# A nanobody against a gammaproteobacterial acyl carrier protein

A single tryptophan, the only one in the chain, marks one edge of this site on an acyl carrier protein from Gammaproteobacteria. Nearby, a helix presents a patch of isoleucines, with acidic residues beyond it. All structures and binding outcomes here are computed, not measured.

Target sequence: MNDTTIIEQPTIEEIQTETKKLLAKRLSITESEVDLNKTFTGYGLDSIDAITLIGDLEDQYDIELPSTLLWDFNNINEMAEYVANNFKDLTL

Starting nanobody: QVQLQESGGGLVQPGGSLRLSCAASGSIFNALLLGWYRQAPGKQRELVAAIVGEDRTDYADSVKGRFTISRDNAKNTVYLQMNSLKPEDTAVYYCTAIFRDDKYPYWGQGTQVTVSS

Co-folded model of the target and the binder:
């Protein structure tokens, strides 16, 4: 049974890709320099950068994320899995 | 539209203590981030301490165990207790806050901390 009426639920891979783009932009690096398994602290991302990136993801997907998201998860892979798996609960 | 005003800076000897205060013109209760950054001459502004959401704290490695951030929601004030001060803590300290509605940082004008014998 293929019900495709679920609108705008992203896959883990789509969230990984968007987070990679946002992180690269914020750090002024290329997307290819972003490692999905590297820790957020390993990039030198400070608290303001983290909160702003979370806000960008919220705007991208029209969702409300925990303000602690990038402290609760170590890397893009773990964060993306959480967001994808909980997407309906995060939808405004 | 929120204004932040720091106070409590000054000259102190190495090993001394200072407590910085940051008074906000509006409620800090639901802030996404409340924090302190510092900038020494010729250096980039850097995180010192932050409260993220309700109670998660984030500290620079260089200040862990010496500095404590706290908040008083009733007074709309954020504090930085600085103990065991070192000359390398010399900087202008800035209070900052992020609120959900506009998600960009508000900044105070800064308070000078000078640690020198």
């Amino acid at each position: 049974m293929n019900d495709t009426t679920i609108i705008e639920q992203p896959t883990i891979e789509e969230i990984q890709t968007e987070t990679k783009k946002l992180l690269a932009k914020r750090l002024s690096i290329t997307e290819s320099e972003v490692d999905l398994n590297k820790t957020f602290t390993g990039y030198g991302l400070d608290s303001i950068d983290a909160i702003t990136l979370i806000g960008d993801l919220e705007d991208q997907y029209d969702i409300e994320l925990p303000s602690t998201l990038l402290w609760d998860f170590n890397n893009i892979n773990e964060m993306a899995e959480y967001v994808a798996n909980n997407f309906k609960d995060l939808t405004l | 539209q929120v204004q932040l005003q720091e106070s409590g800076g000054g000259l102190v000897q190495p090993g001394g203590s200072l407590r910085l205060s940051c008074a906000a013109s509006g409620s800090i209760f639901n802030a996404l981030l409340l924090g302190w950054y510092r900038q020494a001459p010729g250096k980039q502004r850097e995180l010192v301490a932050a409260i993220v959401g309700e109670d998660r704290t984030d500290y620079a490695d260089s200040v862990k165990g010496r500095f404590t951030i706290s908040r008083d929601n009733a007074k709309n004030t954020v504090y930085l207790q600085m103990n065991s001060l070192k000359p390398e803590d010399t900087a202008v300290y800035y209070c900052t806050a992020i609120f959900r509605d506009d998600k960009y940082p508000y900044w105070g004008q800064g308070t000078q901390v000078t640690v020198s014998s």

Numbering is sequential along each chain rather than by an antibody scheme. Substitutions are always in the binder. Each trial is built on and compared with the reference, the best design so far.

## The isoleucine patch and Trp71

The L33Q+V52Q variant is predicted to bind far less strongly than the reference. In the reference, binder Leu33 (CDR1) rests on target Ser47, Ile48 and Ile51, and binder Val52 (CDR2) on target Thr68 and Trp71. With both glutamines, no reliable binding arrangement emerges, plausibly because polar amides suit these largely nonpolar surfaces poorly.

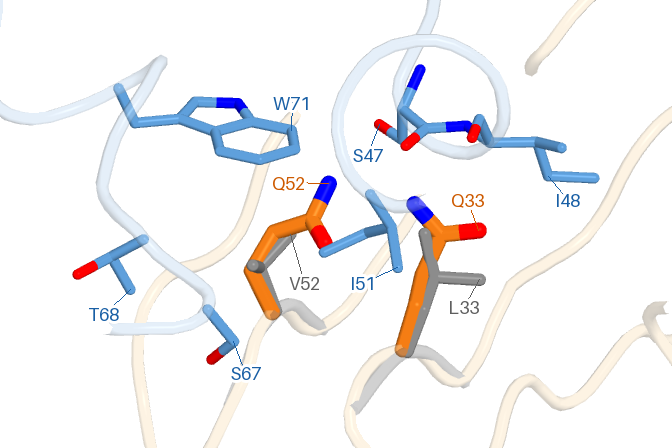
L33Q+V52Q laid onto the reference pose near target Ile48, Ile51 and Trp71, with old side chains gray, new ones orange and target residues blue. The close-ups each come from a single predicted structure, whose polar contacts are dashed; the text follows the consensus of the predictions, so the two can differ.

V52L+I98L+K103H is a large predicted loss for binding. Binder Leu52 keeps target Trp71 but trades Thr68 for Ile51. In CDR3, Leu98 touches target Ile51 but gives up Ile48, while His103 loses the lysine's salt bridge to target Glu58. Altered packing and lost charge could both contribute.

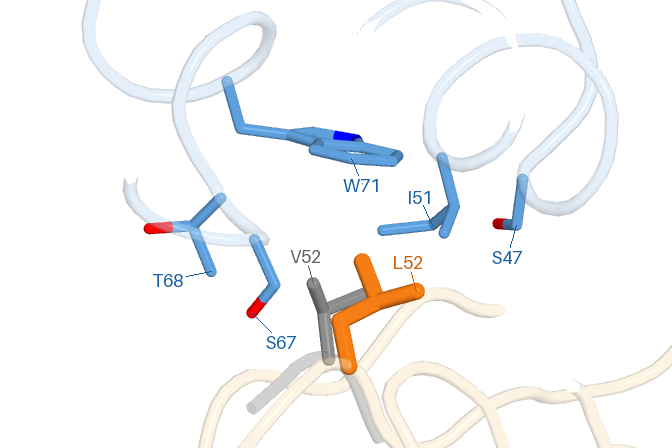
V52L beside target Ile51, Thr68 and Trp71.

## The polar margins

With D58L+R100H, the modelled interface binds worse. Binder Asp58 (CDR2) hydrogen-bonds to target Ser47 and Trp71, whereas leucine only leans on the tryptophan. Binder Arg100 (CDR3) pairs with target Glu58 and lies against Glu64, which histidine merely grazes. A mostly neutral histidine is probably a poor replacement beside these acids.

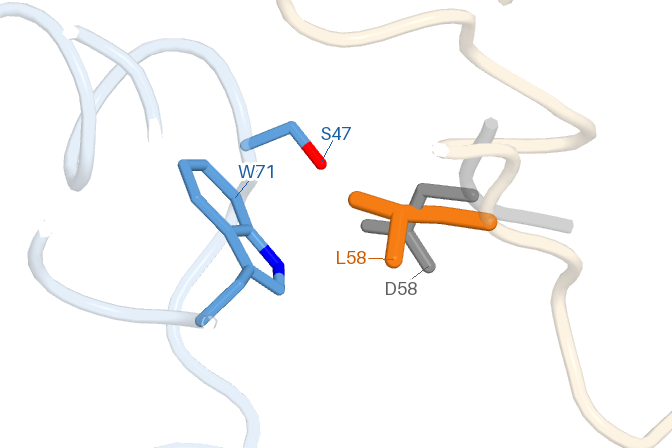
D58L beside target Ser47 and Trp71.

The T96I+R100P variant is expected to bind far less strongly than the reference. Isoleucine at CDR3 position 96 meets target Ile48, as threonine does. Proline abandons the arginine's contacts and may also bend the loop, and binder Leu32 (CDR1) slips off target Ser67.

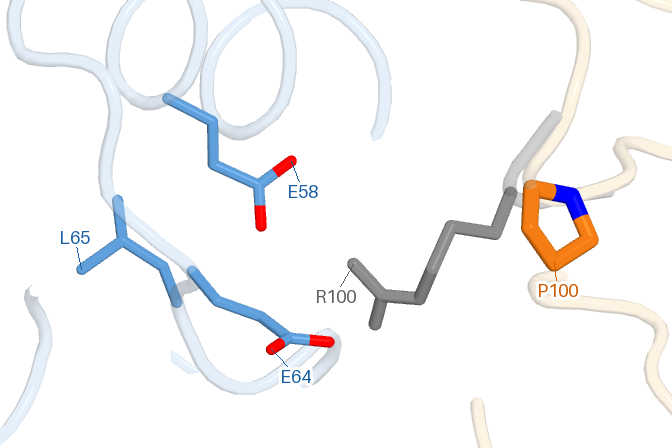
R100P near target Glu58, Glu64 and Leu65.

## CDR1 and CDR2 around Ser47 and Thr68

L33N+V52F is a large computed loss for binding. The variant finds no convincing pose, so there are no new contacts to interpret. Asparagine may be too polar for the target's isoleucines, or phenylalanine too bulky for the space beside its Trp71.

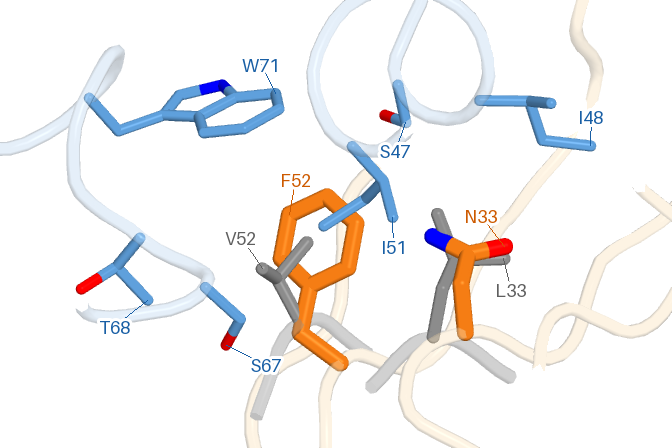
L33N+V52F near target Ser47, Ile51 and Trp71.

For L33Q+R56F+I98F, the interface is predicted to bind far worse. Binder Arg56 (CDR2) normally lies across target Thr68 and Trp71 and pairs with Asp72, while binder Ile98 covers target Ile48 and Ile51. The variant again lacks a dependable pose. L33Q recurs as a suspect, but is not isolated.

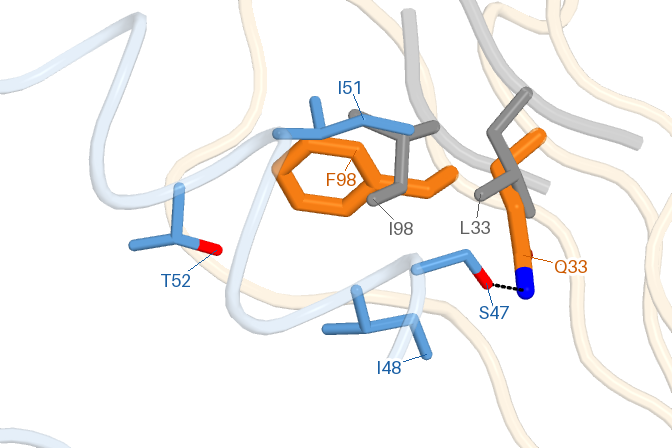
L33Q+I98F near target Ser47, Ile48 and Ile51.

The G53R+R56P variant is modelled as binding less strongly than the reference. Binder Gly53 only brushes target Ser67, and arginine there reaches Thr68. Proline, however, keeps none of the contacts of binder Arg56, and binder Pro105 (CDR3) leaves target Ile48. The added contact apparently does not compensate.

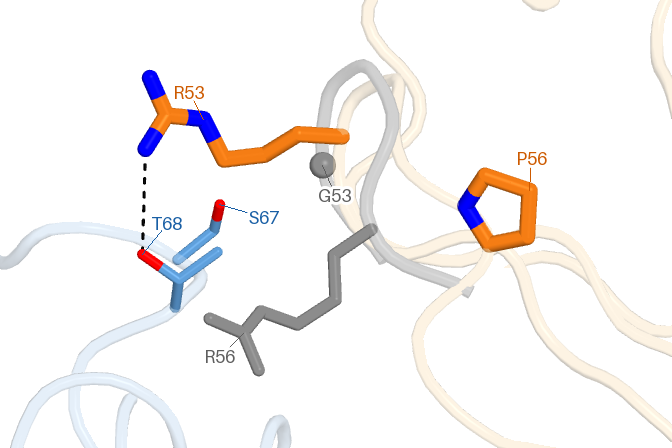
G53R+R56P near target Ser67 and Thr68, with the old binder laid onto the new pose.

L33F+R56K+D58E is roughly binding-neutral in the prediction and is not kept. Binder Phe33 covers the same target residues as leucine, suggesting room for a nonpolar ring. Lys56 still lies on target Thr68 and Trp71, without the salt bridge. Binder Glu58 keeps the hydrogen bond to target Ser47 but only packs against Trp71.

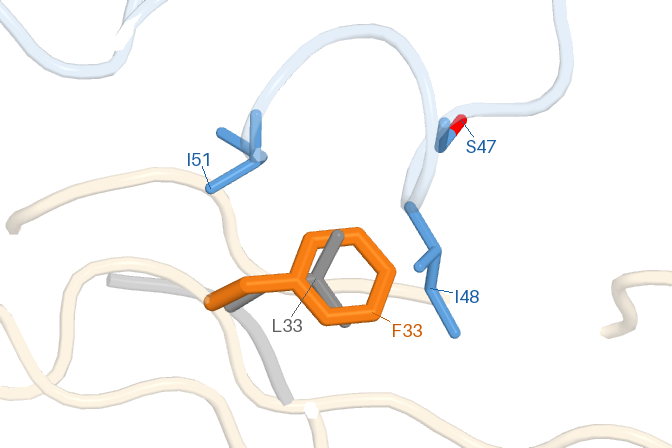
L33F against target Ser47, Ile48 and Ile51.

## Across the site, from Trp71 to the acidic patch

With D58E+R100G, the computed interface binds worse. Binder Glu58 bonds to target Ser47 but no longer to Trp71, and glycine replaces none of the arginine's contacts. Binder Asp101 approaches the like-charged target Glu64, and packing loosens at binder Leu32, Val52 and Ile98. Since D58E appears in the neutral trial, R100G is the likelier cause.

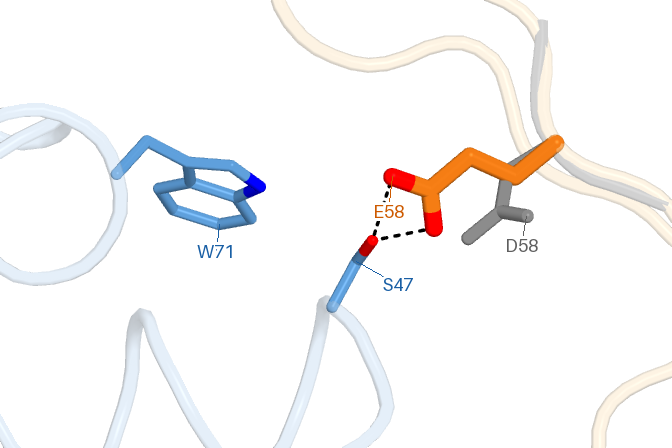
D58E beside target Ser47 and Trp71, with the old binder laid onto the new pose.

The L33K+R56P+P105F variant is predicted to bind far less strongly than the reference. It yields no trustworthy pose. Lysine would put a charge on the target's isoleucine patch, though removing binder Arg56 or replacing Pro105 against target Ile48 could also matter.

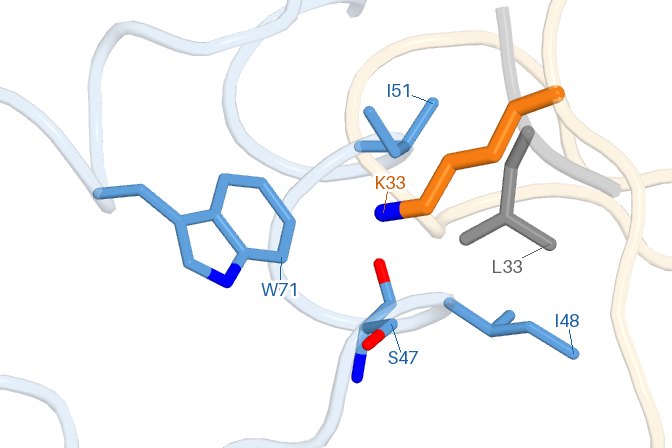
L33K laid onto the reference pose near target Ser47, Ile48 and Ile51.

L32A+G53R+R56H is a predicted loss for binding. Alanine hardly reaches target Ile51 and Ser67, both covered by binder Leu32. Binder Arg53 takes over target Thr68 and the Asp72 salt bridge, while His56 keeps Trp71. With those contacts preserved, the cost may lie in the smaller residue 32 and in binder Arg100, which loses both target glutamates.

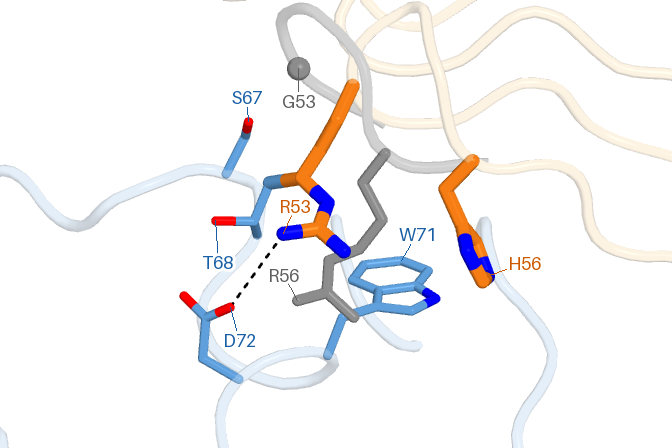
G53R+R56H near target Thr68, Trp71 and Asp72.

For D58V+K103R, the modelled interface binds better, and this variant becomes the reference. Binder Val58 trades the aspartate's hydrogen bonds for packing on target Trp71. Binder Arg103 keeps the salt bridge to target Glu58 and also lies against Gly55, hydrogen-bonding to its backbone. Glycine leaves the helix surface open, which may suit a flat guanidinium group. Either substitution could supply the gain.

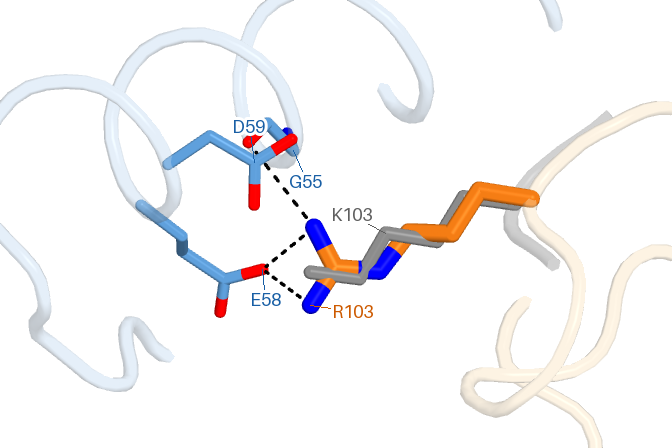
K103R beside target Gly55, Glu58 and Asp59.

## The target helix and its neighboring loop

The L33I+R56V variant is expected to bind far less strongly than the new reference. No credible pose remains to show why. Isoleucine is as nonpolar as binder Leu33, but its branch near the backbone may fit target Ser47 and Ile51 poorly. Valine also removes the long, charged side chain of binder Arg56.

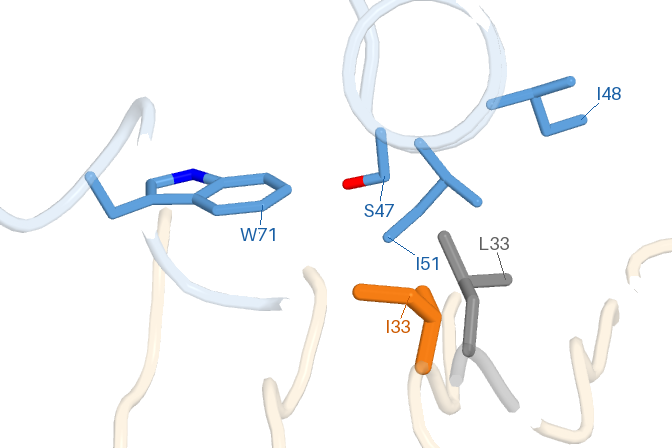
L33I near target Ser47, Ile48 and Ile51.

F29S+L32R+R56T is a computed gain for binding and is carried forward. Binder Arg32 retains the leucine's packing on target Ile51 and Ser67, adding a salt bridge to Glu58 and hydrogen bonds to Ser67 and the Leu65 backbone. Binder Arg100 also bonds to that backbone, while Arg103 exchanges its target Glu58 salt bridge and Gly55 hydrogen bond for a pairing with Asp56. Binder Thr56 only skims target Thr68, and position 29 (CDR1) has no lasting contact before or after. L32R is the likeliest contributor, and Arg56 appears dispensable here.

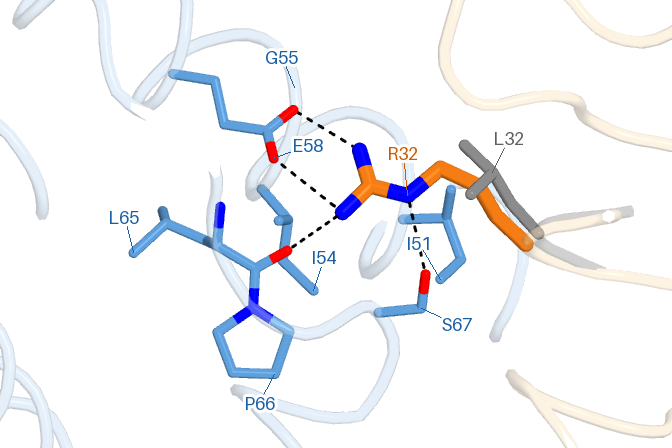
L32R among target Ile51, Glu58, Leu65 and Ser67.

With V52W+R103H, the interface is predicted to bind far worse. Binder Trp52 keeps the valine's partners, spreads onto target Ala50, Ile51 and Leu70, and hydrogen-bonds to Ser47. Binder His103 touches target Gly55 and bonds to Asp59, but loses the arginine's salt bridges to Asp56 and Asp59. Crowding or lost charge may outweigh the broader contact.

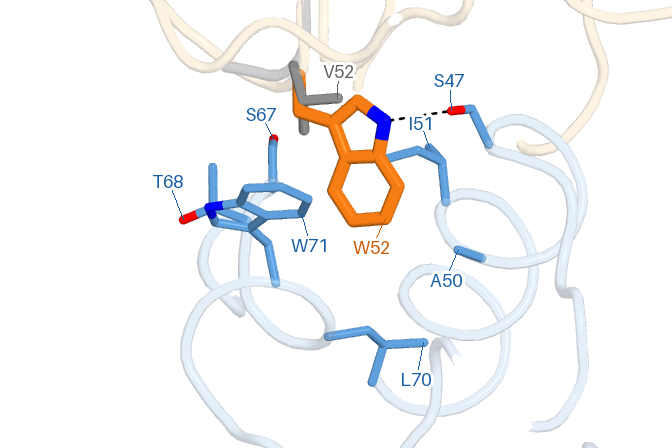
V52W among target Ser47, Ala50, Ile51, Leu70 and Trp71.

## The loop periphery

The N30D+Y104G variant is modelled as binding more strongly than the reference, and both substitutions are kept. Neither binder position, 30 in CDR1 or 104 in CDR3, holds a steady target contact before or after. Binder Arg103 regains the target Gly55 backbone and releases Asp56. The contacts do not clearly explain the gain, although glycine could let CDR3 settle differently.

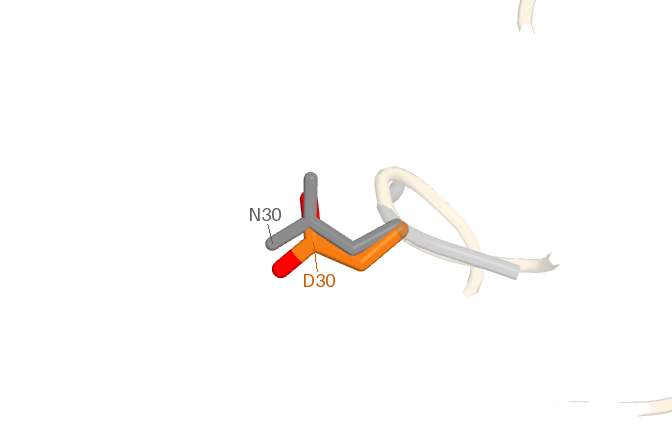
N30D, with no target residue close enough to be drawn.

## What the target favors

The best design combines F29S+N30D+L32R+R56T+D58V+K103R+Y104G. It has a confidently modelled interface and is predicted to bind far better than the starting nanobody.

Final sequence: QVQLQESGGGLVQPGGSLRLSCAASGSISDARLLGWYRQAPGKQRELVAAIVGEDTTVYADSVKGRFTISRDNAKNTVYLQMNSLKPEDTAVYYCTAIFRDDRGPYWGQGTQVTVSS

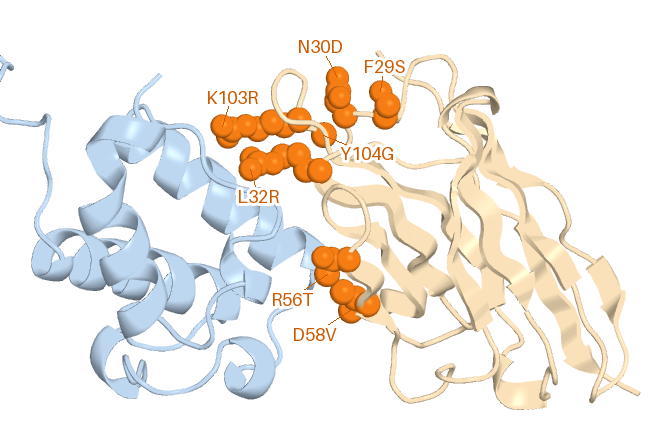
The final complex, with the target pale blue, the binder pale orange and side chains that differ from the start as orange spheres.

The predictions favor a nonpolar center. Binder Leu33, Ile98, Pro105 and framework Trp107 cover target Ile48 and Ile51, with phenylalanine apparently tolerated at 33. Framework Tyr37, never varied, packs on target Ile48 and hydrogen-bonds to its backbone and to Asp46. Compact valines at binder positions 52 and 58 meet target Trp71.

Along the acidic side, the predictions favor arginines at binder positions 32, 100 and 103. Together they pair with target Glu58, Asp59 and Glu64 and bond to the backbone of Gly55 and Leu65.

The models argue against polar, charged or beta-branched residues at binder position 33, against replacing Val52 with anything larger or removing Arg100, and against histidine at 103. Because every trial combines substitutions, these preferences are inferred from patterns rather than isolated effects.